The binder covers a surface of adenylyl-sulfate kinase from Flavobacteriaceae made up of a glycine-rich loop, neighbouring helices and a stretch rich in lysine and leucine.

Target sequence: MEPNIFPYKFNITQSDRNLLNKHNSLLVWFTGLSGSGKSTVADALEQKLYSEKIRTFILDGDNMRGRLCKGLDFSEEDRAENIRRVAETANLLLKSGAVVLASFVSPYKKDREYVEKTIKPNIFVEVYMNIGLDICKKRDKKGLYKLAESGELKNLTGVNAPYEAPENADVEITESDSVDGAVEKIYLEIKDKLYQF

The starting binder is an antibody Fv: VH: EVQLVESGGGLVQPGGSLRLSCAASGFTFSEGFIDWVRQAPGKGLEWVADVFLEEGITIYNQRFKGRFTLSVDRSKNTLYLQMNSLRAEDTAVYYCARENIATGGAEYWGQGTLVTVSS VL: DIQMTQSPSSLSASVGDRVTITCKASQDIEDSLAWYQQKPGKAPKLLIYSADTLQTGVPSRFSGSGSGTDFTLTISSLQPEDFATYYCQQDFNGQTTFGQGTKVEIK

In silico complex, binder last:
């Protein structure tokens, strides 16, 4: 901390932007194994929220790893730094009044906890895409899970690299949920949070 | 909707190098599973390499591993195939294709770009 | 690598005929097999995935069967637009291979 820095206090606050938008801002964080449908459900949720005039922005590998997170690889250290940068970006978007939808494997509990801590006092809604390992293997068209199990491929998340499943996610989506059903589950969790001033 | 556009093909001499591009749109690129597949004139299909972008995993056909390299520009949603030490037998139309992990198979294909290796 | 062998290499058939193309894998690949149709000057088109599942938009006269090492593509009633080359493809172990192709010509 630099003791001689006195940040300028701007007059328009996040609360003012929430009133202007007629909704609160919050972060919906999608975590789960590769191939679990994180971005599919995030995209469908954004479409539903858009139809209700909710201002949203999706953060994902497309707009992070190609830009702000350029040069980070898939090691544990670089995944943590990627998530740190995503958290800071999300925090700024939340302050702007947006509802942020974030879609990342995010395999480590410590990194997801860092996100939640970083965005306080904003609401953090953790969505666990609980598509089990056996089901992801069944969807394994290119034999990636087979290569990882044989040891020929290293660092596939959930097989020979860790995935630390959330124990108390706010919403859990399973293979029995349709995309529309998953969106409805998430919407029911966030609805009152969006509209309670 | 989903579009894949190959470019960078052309005439090159044996021993030369060429970089092909596959520009992608209409899907979440960072979750993409994208292949390069080639077809020599009058011949069948031959898989070259693929990338699973979400895990940063590349897999090469063992026949090309030392000469062909994939790279990605995520800011442009573009996959590159760097081809070095080219030989006459590398003459082919090169396609990029996108797979859906959940359903299998390459659902979307580009139009292809022709590489001719000739003196 | 897993070798994929198609039979026959070519065939001629009349409109309305039932056409069968076979694909044999050099080892057990479970159901990790796809079928493609390719017309001259065009990119391949996916017909069947997971050995027997019809891709959206593909006519129901196409069907796939088999598992393990022996696979079959069937066209129940050949149409004029079905003359093309057909390829099988395995993706069982991350080293994708195609069959050599079967050219179907209309008599």
């Amino acid at each position: 901390m630099e003791p001689n820095i006195f940040p300028y206090k701007f007059n328009i606050t996040q609360s003012d932007r929430n009133l202007l938008n007629k909704h609160n801002s919050l972060l919906v964080w999608f975590t789960g194994l590769s191939g679990s449908g994180k971005s599919t459900v995030a995209d469908a949720l954004e479409q539903k929220l858009y139809s209700e005039k909710i201002r949203t922005f999706i953060l994902d590998g497309d707009n992070m790893r190609g830009r702000l997170c350029k040069g980070l690889d898939f090691s544990e250290e670089d995944r943590a730094e990627n998530i740190r940068r995503v958290a800071e970006t999300a925090n700024l978007l939340l302050k702007s009044g947006a509802v942020v939808l974030a879609s990342f494997v995010s395999p480590y509990k410590k990194d997801r906890e860092y996100v939640e801590k970083t965005i306080k006092p904003n609401i953090f809604v953790e969505v666990y895409m609980n598509i089990g390992l056996d089901i992801c293997k069944k969807r394994d068209k290119k034999g990636l899970y087979k290569l990882a199990e044989s040891g020929e491929l290293k660092n596939l998340t959930g097989v020979n690299a860790p995935y630390e499943a959330p124990e108390n996610a706010d919403v859990e989506i399973t293979e029995s949920d349709s995309v529309d059903g998953a969106v409805e589950k998430i919407y029911l969790e966030i609805k009152d949070k969006l509209y309670q001033f | 909707e989903v579009q894949l556009v190959e470019s960078g093909g052309g005439l090159v001499q044996p021993g030369g190098s060429l970089r092909l591009s596959c520009a992608a749109s209409g899907f979440t690129f960072s979750e993409g599973f994208i292949d390069w597949v080639r077809q020599a004139p009058g011949k069948g299909l031959e898989w070259v390499a693929d990338v699973f972008l979400e895990e940063g995993i590349t897999i090469y056909n063992q026949r090309f591993k030392g000469r062909f390299t994939l790279s990605v520009d995520r800011s442009k949603n573009t996959l590159y195939l760097q081809m070095n030490s080219l030989r006459a037998e590398d003459t082919a139309v090169y396609y990029c294709a996108r797979e859906n992990i959940a359903t299998g198979g390459a659902e979307y294909w580009g139009q292809g770009t022709l590489v001719t290796v000739s003196s | 690598d897993i070798q994929m062998t198609q039979s026959p290499s070519s065939l001629s058939a009349s409109v309305g005929d039932r056409v069968t193309i076979t694909c044999k894998a050099s080892q057990d690949i479970e159901d990790s097999l796809a079928w493609y149709q390719q017309k001259p000057g065009k990119a391949p088109k996916l017909l069947i995935y997971s050995a027997d599942t019809l891709q959206t938009g593909v006519p129901s006269r196409f069907s796939g069967s088999g598992s393990g090492t022996d696979f079959t593509l069937t066209i129940s009633s050949l149409q004029p637009e079905d003359f093309a080359t057909y390829y099988c493809q395995q993706d069982f172990n991350g080293q994708t291979t195609f069959g050599q192709g079967t050219k179907v010509e209309i008599k």

Binder residues carry the prefix HC (heavy chain) or LC (light chain), and target residues have none. Numbering runs sequentially along each chain and follows no antibody scheme. All structures are predicted, and every effect comes from comparing computed interfaces, with nothing measured.

At the start, HC D35, HC D50 and HC E99 form salt bridges with K142, while HC F33 and HC F52 lie against L144. In CDR-H2, HC E54 pairs with K38 and HC E55 with R79.

The first design makes the substitution LC D91S in CDR-L3, where the aspartate rests against K141 and K142. Predicted affinity is higher, and this design becomes the current lead. The serine hydrogen-bonds to the K141 backbone and forms a main-chain hydrogen bond with G143, while HC I101 gains one with K141. The aspartate had no salt bridge to either lysine, so a small neutral group probably suits this site beside the target backbone better.

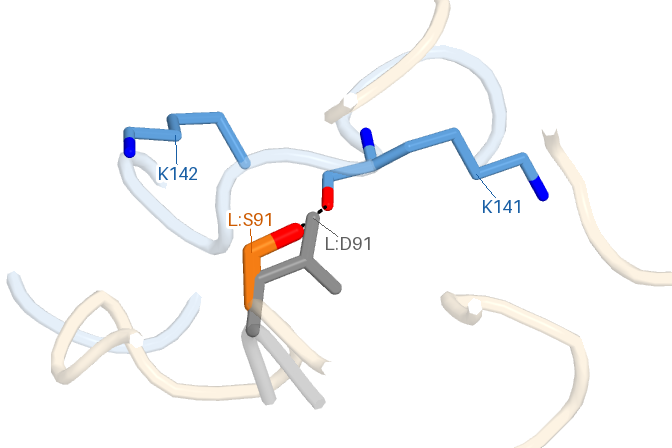
LC D91S beside K141 and K142, with the old side chain in gray, the new one in orange and target residues in blue. Throughout, dashed lines are the polar contacts of just the one model drawn; some don't hold up in repeat predictions, and the text doesn't count them.

HC A102S changes a CDR-H3 alanine that only grazes R139 and K141. The design has higher predicted affinity, and the serine is carried forward. It touches the same residues just as lightly. A hydroxyl may be more comfortable in these polar surroundings, but the contacts do not explain the gain.

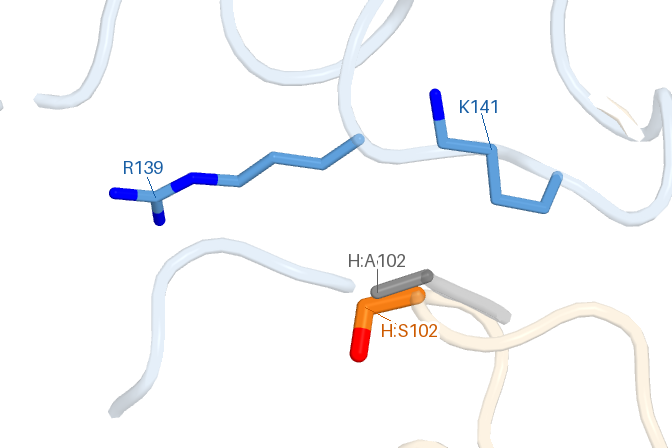
HC A102S with target residues R139 and K141.

LC F92Y adds a hydroxyl to a CDR-L3 ring that lies against K146. Predicted affinity is essentially unchanged, so the current lead keeps phenylalanine. Tyrosine makes the same contact, which suggests that the ring does the packing and the hydroxyl adds little.

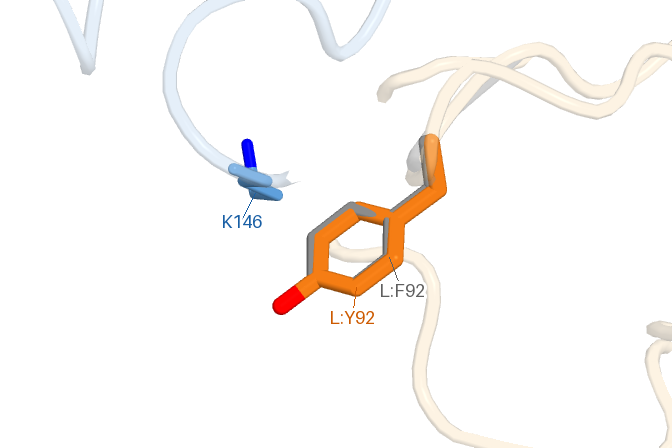
LC F92Y next to target residue K146.

In CDR-H3, HC I101M replaces an isoleucine that contacts D140 and L144 and shares a main-chain hydrogen bond with K141. The result is higher predicted affinity and a new current lead. Methionine preserves these interactions and also reaches S34 and Y145. Nearby packing shifts: HC I57 moves from L144 to L156, and HC F33 loses L144. The longer, unbranched side chain probably fills this partly nonpolar site more fully.

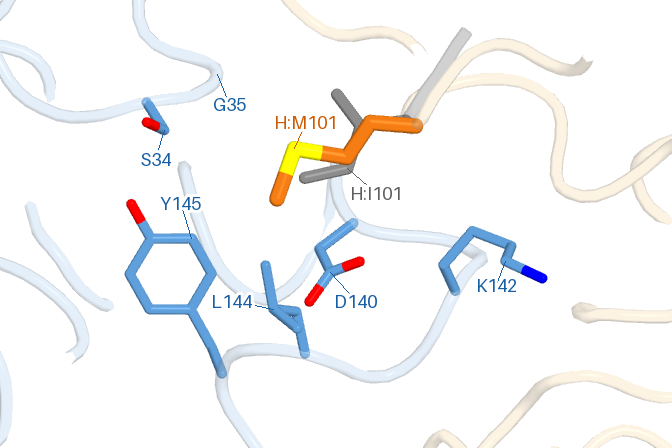
HC I101M among target residues S34, G35, D140, K142, L144 and Y145.

The next design combines HC I59L, HC S102Y and HC G104D. The CDR-H2 isoleucine sits against L147, while in CDR-H3 the serine brushes R139 and K141 and the glycine brushes K141 and K142. Predicted affinity is far lower, and none of these substitutions is kept. HC L59 still meets L147, HC Y102 contacts R139 and hydrogen-bonds to the G35 backbone, and HC D104 touches K141 without a salt bridge. However, HC M101 loses L144 and LC S91 loses its bond to G143. Added bulk in CDR-H3 may disturb neighbouring contacts, though no single substitution can be blamed.

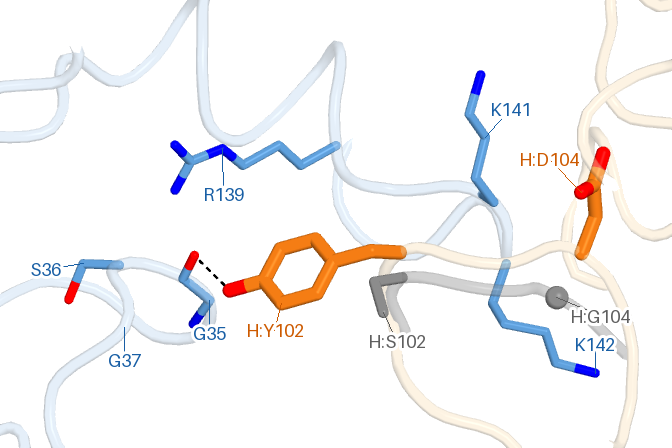
HC S102Y and HC G104D with target residues G35, S36, G37, R139, K141 and K142.

LC S91E puts an acid in place of the serine that touches K142 and bonds to the backbones of K141 and G143. This gives much lower predicted affinity, and serine stays. Glutamate retains the K142 contact but loses the hydrogen bonds and forms no salt bridge. Both acids tried here fare worse than serine, so the site appears poorly arranged for a carboxylate despite the adjacent lysines.

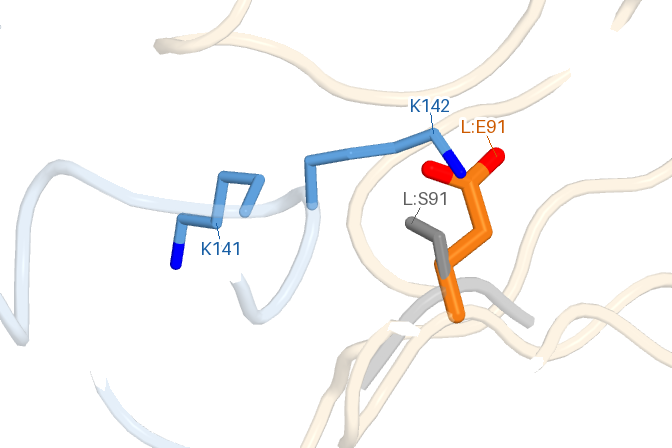
LC S91E beside target residues K141 and K142.

HC S102R, LC N93T and LC Q95L are introduced together. The CDR-H3 serine is in marginal contact with R139 and K141. In CDR-L3, the asparagine skims K142, G143 and L147, and the glutamine has no consistent partner. Predicted affinity is higher, and all three pass into the current lead. HC R102 hydrogen-bonds to the G35 backbone and lies against R139 despite their like charges, LC L95 meets L147, and LC T93 stays peripheral. HC F33 regains L144, while the bonds from LC S91 to K141 and from LC G94 to K142 disappear. Leucine packing and the arginine's reach are both plausible contributors, but their effects cannot be separated.

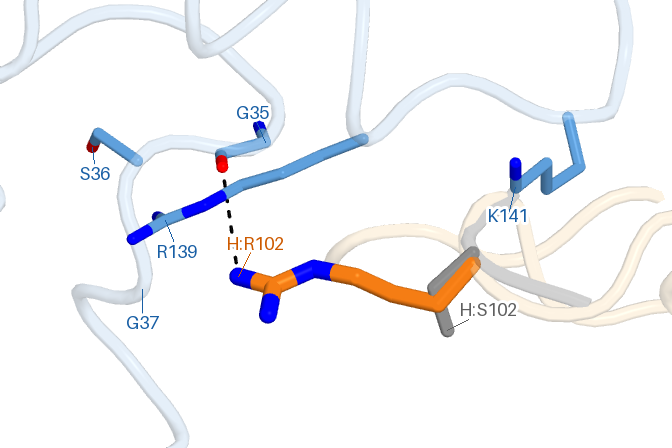
HC S102R with target residues G35, S36, G37, R139 and K141.

LC G94N adds a side chain to a CDR-L3 glycine that lightly touches K142, G143 and L147. Predicted affinity holds level, and the glycine is retained. The asparagine forms hydrogen bonds with the K142 backbone, and LC S91 recovers its bond to K141. These bonds may only repay the cost of taking polar groups out of water.

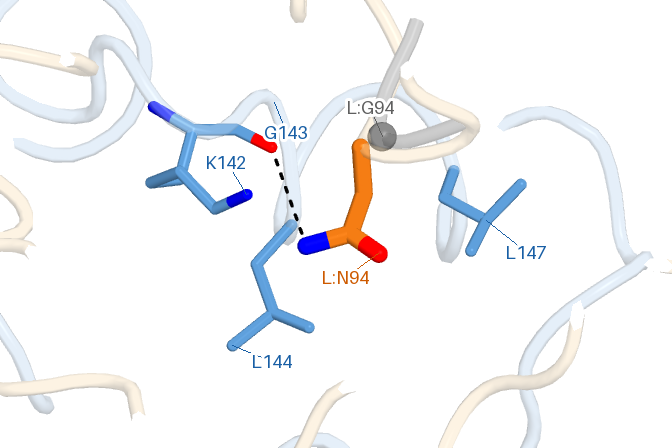
LC G94N near target residues K142, G143, L144 and L147.

LC G94Y places an aromatic ring at the same lightly engaged glycine. Here predicted affinity is lower, and the substitution is dropped. Tyrosine lies across K142, G143, L144 and L147, but LC L95 loses L147 and HC M101 loses Y145. Since asparagine is tolerated, the likely problem is that the larger ring displaces useful packing.

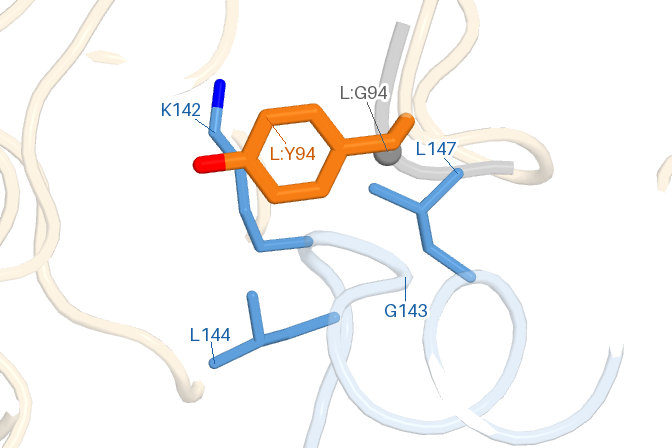
LC G94Y near target residues K142, G143, L144 and L147.

HC E99W replaces the CDR-H3 glutamate that lies against K142 and forms a salt bridge with it. The design shows lower predicted affinity, leaving the current lead in place. Tryptophan still touches the lysine but cannot pair with its charge. The lost salt bridge probably outweighs the hydrogen bonds that LC S91 and LC G94 regain with the target backbone.

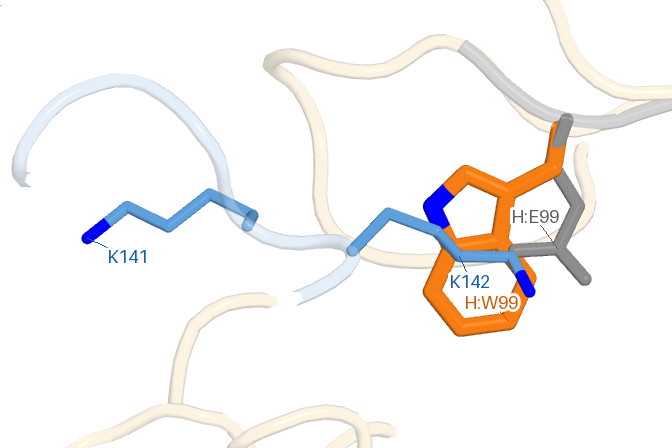
HC E99W with target residues K141 and K142.

In CDR-L2, LC S50D alters a serine that just reaches K141. No appreciable change in predicted affinity follows, and the serine remains. The aspartate does form a salt bridge with K141. That lysine already pairs with LC D31 in the current lead, which may leave little for another acid to add.

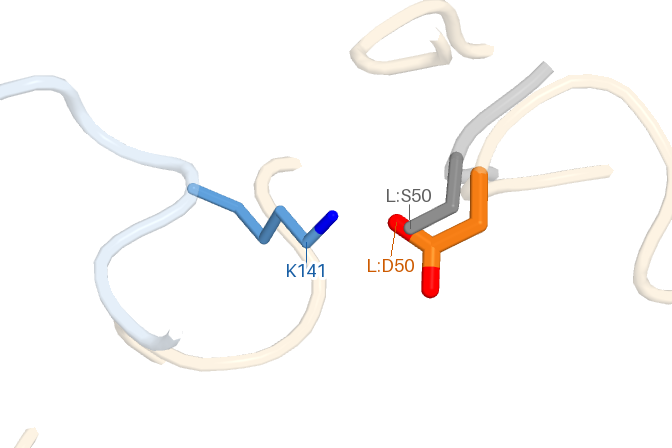
LC S50D beside target residue K141.

HC F27Y modifies a CDR-H1 phenylalanine in faint contact with D62. Predicted affinity stays about the same, and the substitution is not adopted. Tyrosine has no stable target contact, consistent with a peripheral position. The model also loses the contact of HC F29 with G61 and the salt bridge from HC D35 to K142, without evident cost.

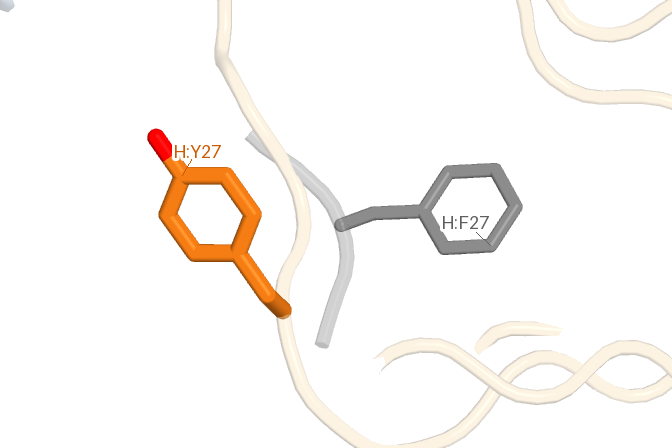
HC F27Y, with the old binder laid onto the new pose and no target residue near enough to draw.

HC G56F replaces a CDR-H2 glycine that grazes F74. Predicted affinity comes out lower, so the current lead is unchanged. The phenylalanine rests on R65, while the adjacent HC E55 loses its salt bridge to R79 and its contact with L156. Accommodating the ring seems to pull that glutamate away from its partners.

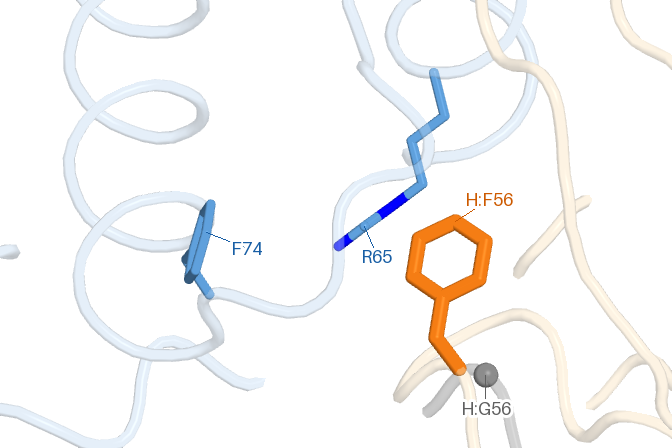
HC G56F with target residues R65 and F74.

HC M101Q exchanges the methionine that contacts D140, L144 and Y145 for a polar side chain of similar length. Far lower predicted affinity results, and methionine is kept. Glutamine hydrogen-bonds to D140 and makes main-chain bonds with K141 and K142, but it no longer touches L144 or Y145. Together with the isoleucine comparison, this suggests that nonpolar packing matters more here than extra hydrogen bonds.

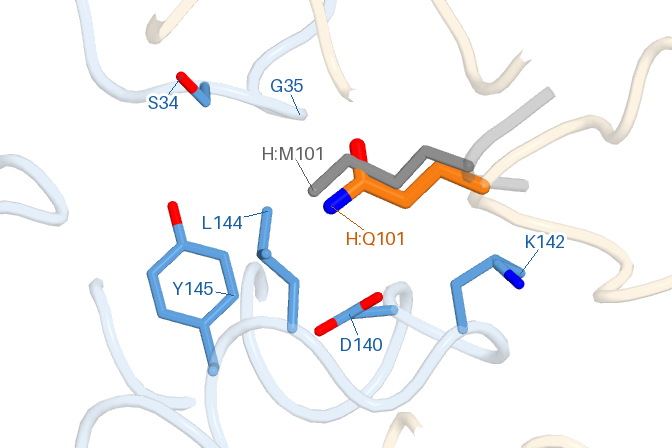
HC M101Q among target residues S34, G35, D140, K142, L144 and Y145.

HC E54R reverses the charge of a CDR-H2 glutamate that pairs with K38, hydrogen-bonds to S34 and touches V105. Predicted affinity is much lower, and the design is set aside. Arginine finds salt bridges with D60 and D62, but it gives up the original interactions and brings a positive charge close to K38. HC F29 also loses its packing against G61 and D62. The new ion pairs apparently cannot make up for an acid seated between K38 and S34.

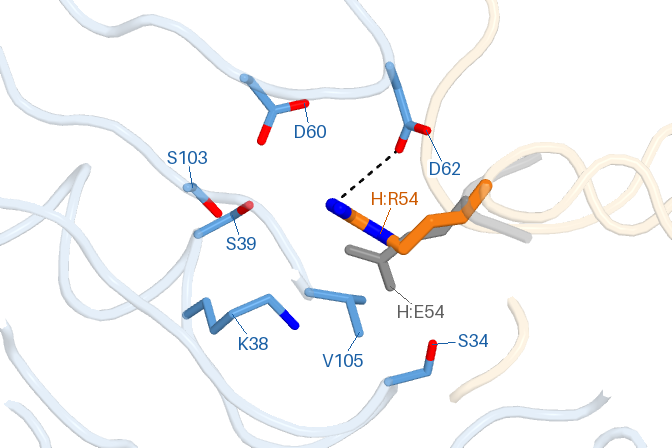
HC E54R with target residues including S34, K38, D60, D62 and V105.

HC G56R puts a long, basic side chain on the CDR-H2 glycine at the edge of F74. This design has lower predicted affinity, and glycine stays. The arginine lies against the like-charged R65, and HC E55 again loses R79 and L156. Repulsion may contribute, but neutral phenylalanine causes the same losses, so added bulk or the loss of glycine's backbone freedom is the likelier shared cause.

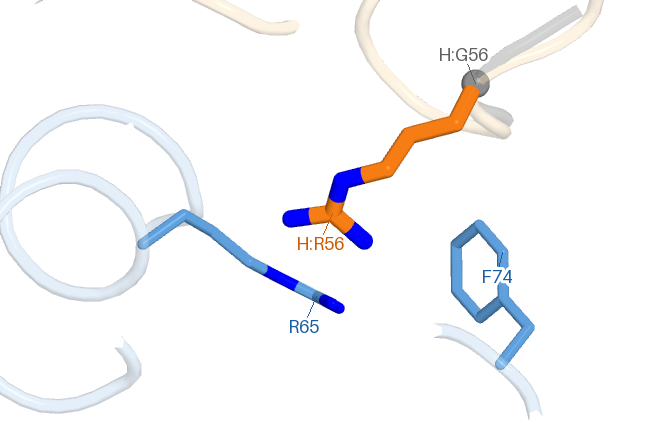
HC G56R with target residues R65 and F74.

The best design overall carries HC I101M, HC A102R (by way of serine), LC D91S, LC N93T and LC Q95L. Its predicted affinity is far higher than that of the starting binder, and its interface is modelled with confidence.

Final sequence: VH: EVQLVESGGGLVQPGGSLRLSCAASGFTFSEGFIDWVRQAPGKGLEWVADVFLEEGITIYNQRFKGRFTLSVDRSKNTLYLQMNSLRAEDTAVYYCARENMRTGGAEYWGQGTLVTVSS VL: DIQMTQSPSSLSASVGDRVTITCKASQDIEDSLAWYQQKPGKAPKLLIYSADTLQTGVPSRFSGSGSGTDFTLTISSLQPEDFATYYCQQSFTGLTTFGQGTKVEIK

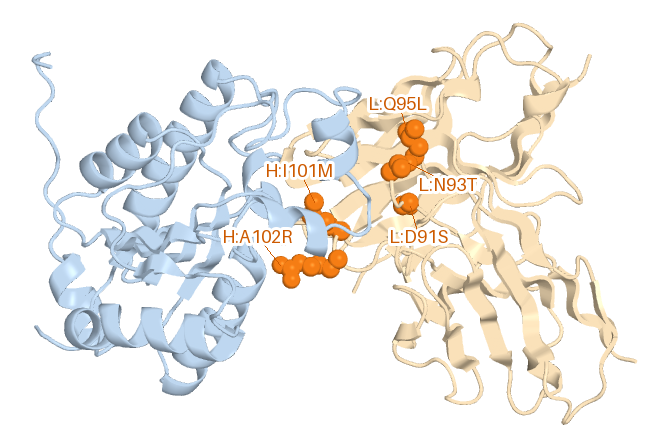
The whole final complex, with the target in pale blue, the binder in pale orange and side chains that differ from the start as orange spheres.

Against this target, the predictions favor acids at specific basic sites: HC E54 at K38, HC E99 alongside HC D35 and HC D50 at K142, and, on less direct evidence, HC E55 at R79. They favor a flexible nonpolar side chain at HC 101 that reaches L144 and Y145, a small neutral residue at LC 91, and glycine at HC 56. Arginine at HC 102, threonine at LC 93 and leucine at LC 95 are favored as a set. Tyrosine at HC 27 or LC 92, aspartate at LC 50 and asparagine at LC 94 make little difference.

The predictions argue against an acid at LC 91, glutamine at HC 101, a positive charge at HC 54, tryptophan in place of the acid at HC 99, and large side chains at HC 56 or LC 94. The combination of HC I59L, HC S102Y and HC G104D is also disfavored. On this surface, new contacts tend not to raise predicted affinity when they cost the central salt bridges or the nonpolar packing around L144, Y145 and L147.